Biochemist: The target is a bacterial methylated-DNA--protein-cysteine methyltransferase: MASPFTQKIIETIRAIPEGSVTTYGRVAALAGNRRGARQVARVLHTSSRTENLPWHRVINREGRISLGELQGYDEQKRLLQAEGVRFDETDRIDLERFGWPPFDPMVTGA

The starting antibody Fv is: VH: EVQLVESGGGLVQPGGSLRLSCAASGFTFSERYMNWVRQAPGKGLEWVGQIPTKSSGYTTHYAESVKGRFTISRDDSKNSLYLQMNSLKTEDTAVYYCAREGYIFFPGIDYWGQGTTVTVSS VL: DIVMTQTPLSLSVTPGQPASISCKSSQSVLNELGFDSLNWVLQKPGQSPQRLIYEASLRSSGVPDRFSGSGSGTDFTLKISRVEAEDVGVYYCMQVYGPITFGQGTKLEIK

Structure prediction before any mutation:
Amino acid sequence: MASPFTQKIIETIRAIPEGSVTTYGRVAALAGNRRGARQVARVLHTSSRTENLPWHRVINREGRISLGELQGYDEQKRLLQAEGVRFDETDRIDLERFGWPPFDPMVTGA
Amino acid sequence: EVQLVESGGGLVQPGGSLRLSCAASGFTFSERYMNWVRQAPGKGLEWVGQIPTKSSGYTTHYAESVKGRFTISRDDSKNSLYLQMNSLKTEDTAVYYCAREGYIFFPGIDYWGQGTTVTVSS
Amino acid sequence: DIVMTQTPLSLSVTPGQPASISCKSSQSVLNELGFDSLNWVLQKPGQSPQRLIYEASLRSSGVPDRFSGSGSGTDFTLKISRVEAEDVGVYYCMQVYGPITFGQGTKLEIK
Repeated sequence: MASPFTQKIIETIRAIPEGSVTTYGRVAALAGNRRGARQVARVLHTSSRTENLPWHRVINREGRISLGELQGYDEQKRLLQAEGVRFDETDRIDLERFGWPPFDPMVTGA
Repeated sequence: EVQLVESGGGLVQPGGSLRLSCAASGFTFSERYMNWVRQAPGKGLEWVGQIPTKSSGYTTHYAESVKGRFTISRDDSKNSLYLQMNSLKTEDTAVYYCAREGYIFFPGIDYWGQGTTVTVSS
Repeated sequence: DIVMTQTPLSLSVTPGQPASISCKSSQSVLNELGFDSLNWVLQKPGQSPQRLIYEASLRSSGVPDRFSGSGSGTDFTLKISRVEAEDVGVYYCMQVYGPITFGQGTKLEIK
């Protein structure tokens, strides 16, 4: 029993290609509510296992993993590295290079 | 039905060693982070340590009070969690609980075993 | 380590009356996704602990609605609107933002 917005979030997350990342805000915008990033995090929490979602491909707008160090950070990082995603020396992912949908410099990422 | 059953507790002298086991059933053990938590007689709860999953590299973490003396391991093919305790001290006397962590993003212990008692006494 | 401080440490309540337990953390347990990494745990006499509340305010399955959690950041409260005999035990707050730490526990007794 999922709302239409929740269903669109699930579909959007499932569509993220291997080797690419996107942000909580970008998923929310693509799913039809730019202000719904917190609901995206909720859906990842509640539905990633049952919907077999590529949860590891969703990061914050600064290009960083939001999970705590002992609470999934290393797991997400290793999954992304296995797909060819690169982290710089401050643990940031270059959203121009790895972001999905492809970066548009006329639109600031959310 | 989810079950976590600890075993291996007993009486041991200071400086001794003991190995605890936890048998898991009713859920996909290999997908869950696991914790050990202990409770000294008449005292509160104290986290001992955590072991994550294979995709995280099984990198263990420990409370400062047990670092270097305790080792957490798991065998996913046997749905089992282990705690190897070395150089035991009287302050390690406690009931030891096997504890299942919730899914990522919202961590926390969502299921507790029945506990096994360790007594460290001369 | 994040220190969790509970007050009171002991509570004696007449059946049917409300009870309130405070938990304060030494630093914020609000994660950057906007969720408080705070649980409440009950240990009934002779039993293993069991989770009552997660994310500061969400009841675990099977927990009666007379239990409610509130608060954010560093200050959290567990309330029992009408205490029943089965509610006796020790209540712990537990943060899961970093390496897990517990409050000292609050023993709830019936008068």

What is the site like?

Structural biologist: It combines helical residues, including His45, Trp55, Asp74 and Glu75, with loop residues such as Ser66, Leu70 and Gln71. Target residues go unprefixed, while H: and L: mark the antibody's heavy and light chains, each numbered sequentially. All structures and outcomes here are computed, not measured.

Biochemist: Should H:Ile104Trp, in CDR-H3, be considered a downgrade from the start?

Structural biologist: The start has no reliable pose, so the isoleucine's contacts are unknown. Yes, a predicted downgrade. The variant cannot be placed either, leaving the loss unexplained.

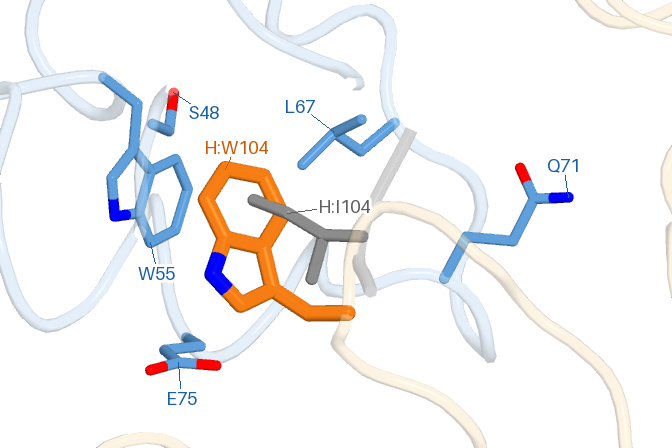
H:Ile104Trp near target Trp55 and Leu67, with the old side chain gray, the new orange and target residues blue. Dashes in these pictures mark polar contacts in a single prediction; a bond that most other predictions lack is treated as absent in the text.

Biochemist: Is L:Leu33Val, in CDR-L1, likely to strengthen binding?

Structural biologist: This leucine's partners are equally uncertain. No, the change is predicted to weaken it. No trustworthy pose shows why, and the start remains the baseline.

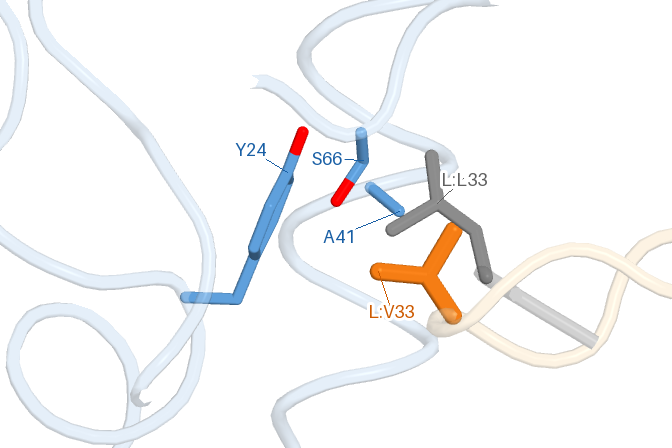
L:Leu33Val near target Tyr24, Ala41 and Ser66.

Biochemist: How does predicted binding shift, if at all, with H:Thr53Tyr in CDR-H2?

Structural biologist: Again there are no dependable starting contacts. It shifts downward in the model, with no settled pose to suggest a cause, so threonine stays.

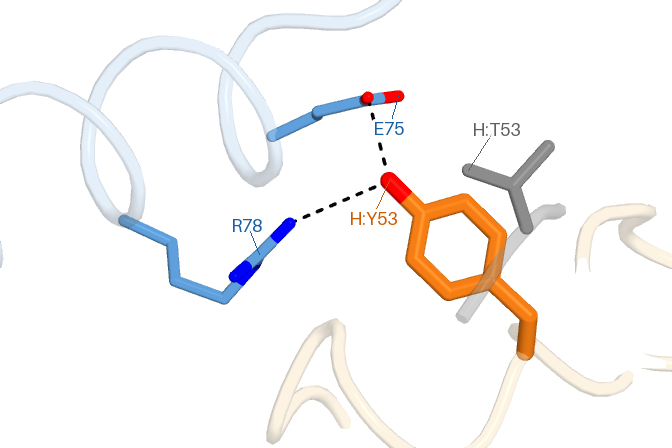
H:Thr53Tyr near target Glu75 and Arg78.

Biochemist: Is complex formation favoured or disfavoured by H:Ser56Ala?

Structural biologist: This CDR-H2 serine has no assignable contacts. Formation is predicted to be favoured, and this design becomes the baseline. A credible pose emerges, with alanine against Asp74 and Glu75. A methyl group may fit that helical surface better than a hydroxyl that must shed water.

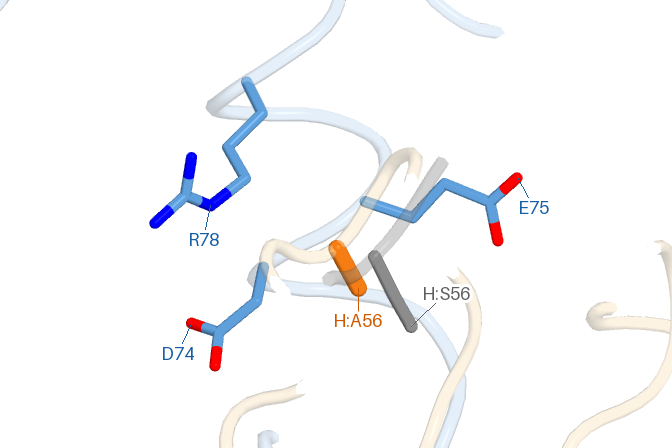
H:Ser56Ala near target Asp74, Glu75 and Arg78.

Biochemist: Does neighbouring H:Ser55Pro improve or worsen predicted binding?

Structural biologist: The serine rests on Glu75. The change looks neutral in the model and is not kept. Proline touches Leu79 as well as Glu75, so the loop seems to tolerate its ring without profiting.

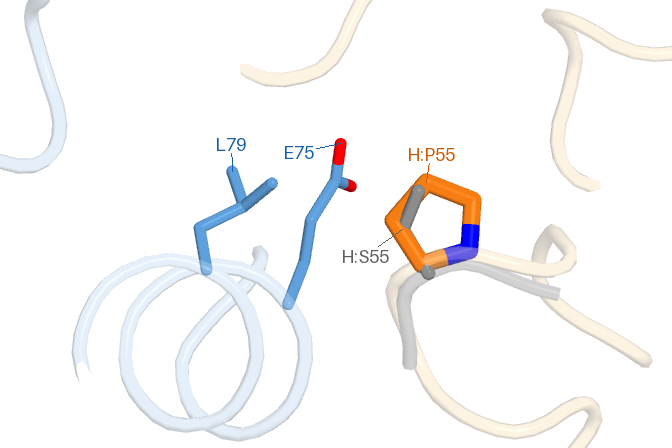
H:Ser55Pro near target Glu75 and Leu79.

Biochemist: Is H:Phe105Thr expected to be deleterious?

Structural biologist: This CDR-H3 phenylalanine nestles among Leu44, His45, Ser48 and Trp55, its backbone hydrogen-bonded to His45. Yes, the predicted loss is large. The antibody no longer docks reliably, probably because small, polar threonine cannot replace the ring's broad hydrophobic surface.

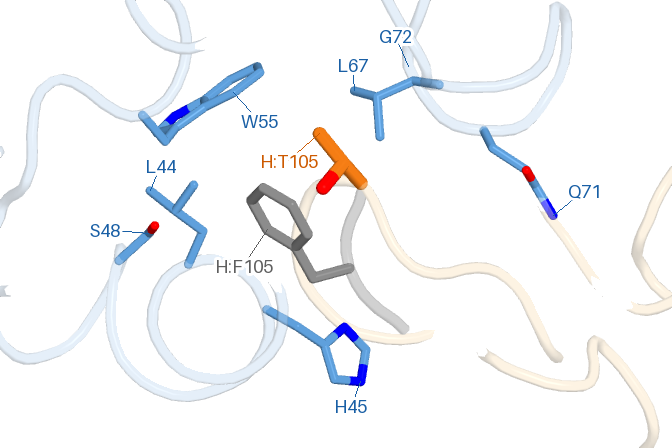
H:Phe105Thr near target Leu44, His45, Ser48 and Trp55.

Biochemist: Should H:Ser55Asp + L:Pro99Asn count as a downgrade from the baseline?

Structural biologist: The serine lies against Glu75, and the CDR-L3 proline against Leu70. Yes, a steep predicted downgrade, and the pose becomes uncertain. Aspartate may repel Glu75, and asparagine may forfeit nonpolar contact with Leu70, but their effects cannot be separated.

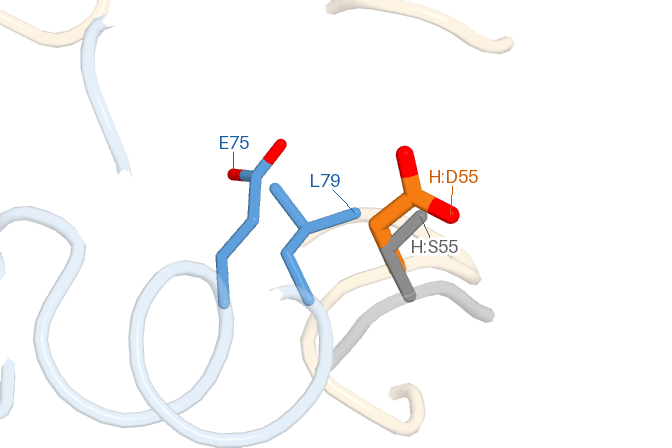
H:Ser55Asp near target Glu75 and Leu79.

Biochemist: Is L:Phe35Tyr likely to strengthen binding?

Structural biologist: This CDR-L1 ring lies along Ala41, Arg42 and His45. No, predicted binding is far weaker, with no convincing pose. Tyrosine adds only a hydroxyl, so perhaps this helix face offers it neither room nor a partner.

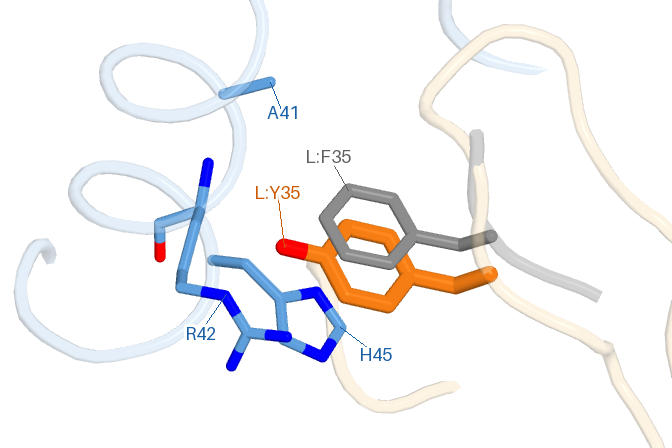
L:Phe35Tyr near target Ala41, Arg42 and His45.

Biochemist: How does modelled binding shift with L:Ser37Leu?

Structural biologist: The serine, also in CDR-L1, makes no consistent target contact. The prediction shifts upward, giving a new baseline. Leucine only grazes Gln71, but the L:Tyr97 backbone gains a hydrogen bond to that residue, while H:Tyr33 loses its packing against Glu75. The benefit may be indirect, through loop positioning.

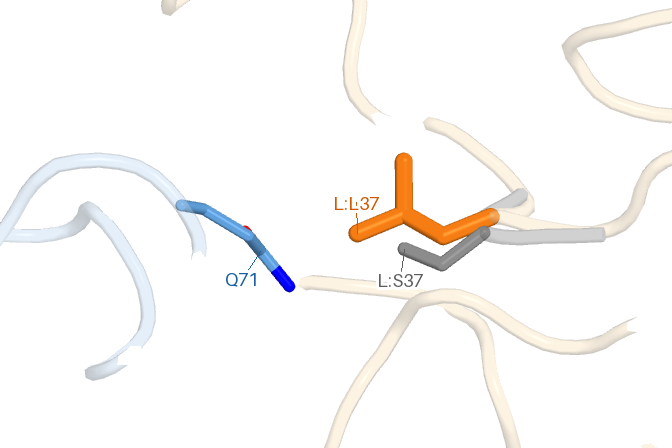
L:Ser37Leu near target Gln71.

Biochemist: Is the complex favoured or disfavoured by H:Pro52Gln + L:Ile100Pro?

Structural biologist: These residues, in CDR-H2 and CDR-L3, have no regular partner on the target. It is favoured in the prediction, and both changes carry forward. Glutamine hydrogen-bonds to the Glu69 backbone, proline brushes Leu70, and H:Ile104 reaches Leu67. Meanwhile H:Gln50 loses its bond to the Leu70 backbone, and H:Phe106 leaves Thr46. Glutamine's polar reach plausibly suits this loop, though either change could be responsible.

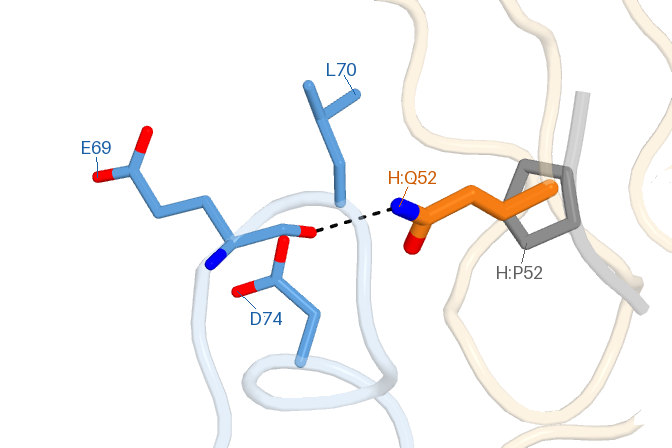
H:Pro52Gln near target Glu69, Leu70 and Asp74.

Biochemist: Does H:Tyr103Asp + L:Glu32Asp + L:Phe35Gln improve or worsen predicted binding?

Structural biologist: The CDR-H3 tyrosine leans on Arg49, the CDR-L1 glutamate hydrogen-bonds to Asn60 and Ser66, and the phenylalanine covers Ala41, Arg42 and His45. Together the changes worsen the prediction. L:Asp32 keeps those bonds, but H:Asp103 scarcely reaches Arg49, L:Gln35 has no lasting contact, and H:Phe105 loses its bond to His45. Lost aromatic packing is a likely contributor.

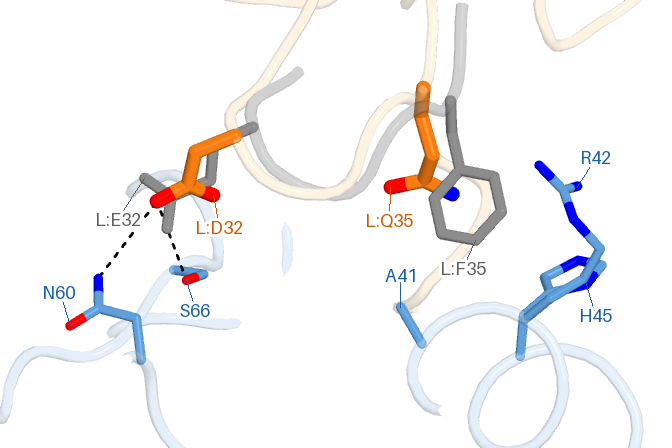
L:Glu32Asp + L:Phe35Gln near target Ala41, Arg42, His45, Asn60 and Ser66.

Biochemist: Is H:Gln50Leu + H:Gln52Leu + L:Glu32Ser deleterious?

Structural biologist: H:Gln50 sits against Leu70, H:Gln52 bonds to the Glu69 backbone, and L:Glu32 to Asn60 and Ser66. Yes, severely so in the model, which cannot place the antibody reliably. Leucine side chains cannot hydrogen-bond and serine is short, so polar links to the target's loops probably fail.

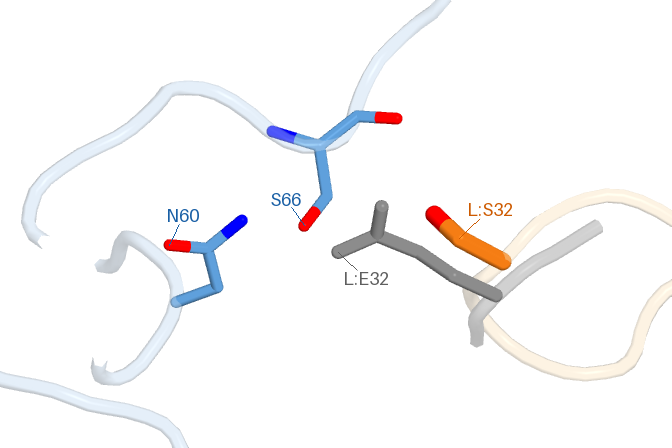
L:Glu32Ser near target Asn60 and Ser66.

Biochemist: Would H:Tyr33His be a downgrade from the baseline?

Structural biologist: This CDR-H1 tyrosine rests on Gly72 and hydrogen-bonds to Glu75. Yes, a predicted downgrade. Histidine merely skims Leu70 and Glu75, apparently too short to keep the bond. L:Leu37 settles against Gln71, but the L:Val96 backbone loses its bond there, and H:Ile104 leaves Leu67.

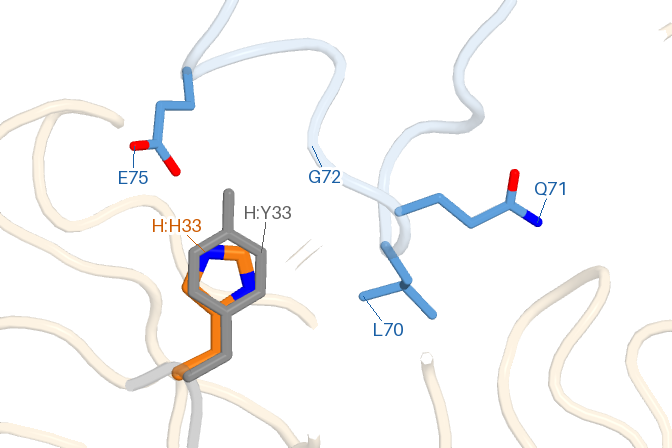
H:Tyr33His near target Leu70, Gly72 and Glu75.

Biochemist: Is L:Phe35Glu + L:Tyr97Ser likely to strengthen binding?

Structural biologist: The phenylalanine spans Ala41, Arg42 and His45, while the CDR-L3 tyrosine bonds to Gln71 through its backbone. No, binding is expected to weaken greatly. Serine preserves that bond, and glutamate hydrogen-bonds to His45 but abandons Ala41 and Arg42. That points to the missing phenylalanine ring without clearing serine.

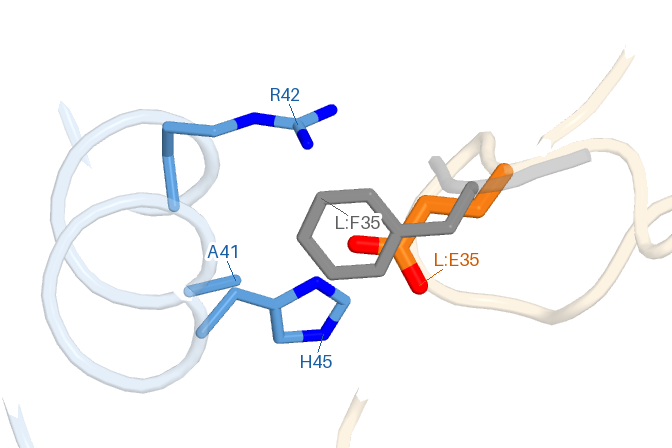
L:Phe35Glu near target Ala41, Arg42 and His45.

Biochemist: How does predicted binding shift with H:Thr53Asn + H:Ser55Pro + H:Phe106Gln?

Structural biologist: The threonine hardly meets Glu75, the serine now bonds to Glu75 and, through its backbone, Arg78, and the CDR-H3 phenylalanine lies on His45. The prediction shifts upward, and all three join the baseline. Asparagine hydrogen-bonds to Glu75 and glutamine to the His45 backbone, while proline keeps only the packing against Glu75. Proline alone was neutral in an earlier baseline, so the amides may supply the gain, though neither is isolated.

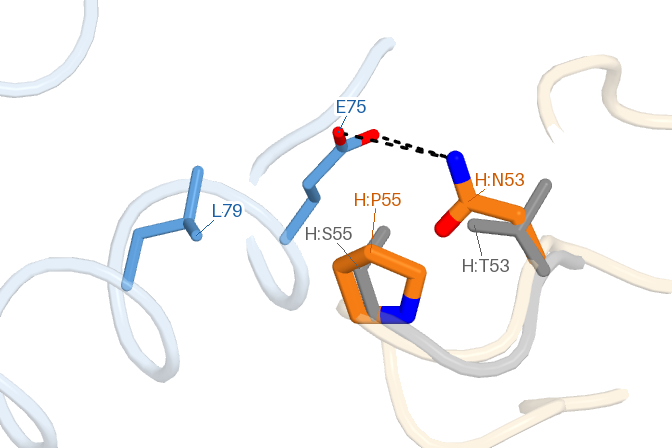
H:Thr53Asn + H:Ser55Pro near target Glu75 and Leu79.

Biochemist: Is complex formation favoured or disfavoured by H:Ala56Asp + L:Gly98Asp?

Structural biologist: The alanine touches Asp74 and Glu75, its backbone bonded to Arg78, and the CDR-L3 glycine grazes Leu70. Formation is strongly disfavoured in the model. L:Asp98 still only grazes Leu70. H:Asp56 gains a salt bridge to Arg78 but sits close to Glu75, which loses its bonds to H:Tyr33 and H:Asn53. Charge repulsion plausibly outweighs the bridge, though both changes may contribute.

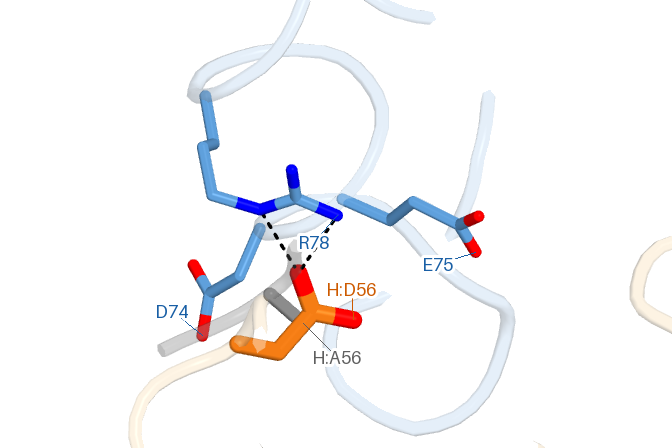
H:Ala56Asp near target Asp74, Glu75 and Arg78.

Biochemist: Which design ranks best overall?

Structural biologist: The one carrying H:Pro52Gln + H:Thr53Asn + H:Ser55Pro + H:Ser56Ala + H:Phe106Gln + L:Ser37Leu + L:Ile100Pro. It has a confidently modelled interface and is predicted to bind far better than the start: VH: EVQLVESGGGLVQPGGSLRLSCAASGFTFSERYMNWVRQAPGKGLEWVGQIQNKPAGYTTHYAESVKGRFTISRDDSKNSLYLQMNSLKTEDTAVYYCAREGYIFQPGIDYWGQGTTVTVSS VL: DIVMTQTPLSLSVTPGQPASISCKSSQSVLNELGFDLLNWVLQKPGQSPQRLIYEASLRSSGVPDRFSGSGSGTDFTLKISRVEAEDVGVYYCMQVYGPPTFGQGTKLEIK

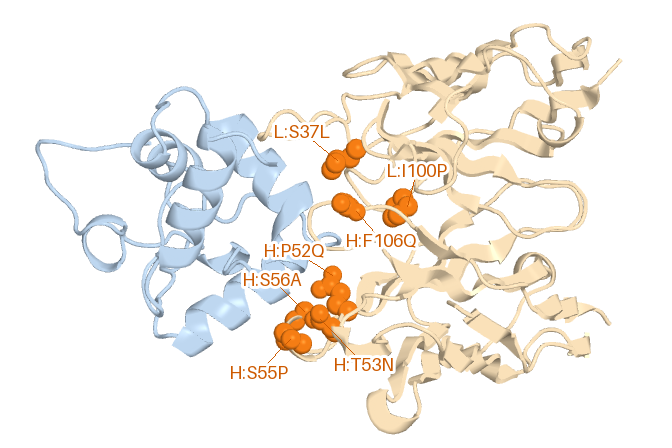
The final complex, with the target pale blue, the binder pale orange and side chains that differ from the start as orange spheres.

Biochemist: What does this target want from a binder?

Structural biologist: The predictions favour two aromatic anchors on the His45 helix, H:Phe105 and L:Phe35, supported by aliphatic H:Ile104 against Trp55 and Leu67, and L:Leu33 against Tyr24. They favour polar side chains that reach the target's loops, such as L:Glu32 and H:Gln52, with leucine at L:37 nearby. Around Glu75, they prefer the hydrogen-bond donors H:Tyr33 and H:Asn53 beside small, uncharged H:Ala56.

They argue against shrinking the anchors, adding even a hydroxyl to L:Phe35, or enlarging H:Ile104 to tryptophan. More tentatively, since those changes come in combinations, they disfavour stripping the polar links to the loops or placing acidic side chains beside Glu75.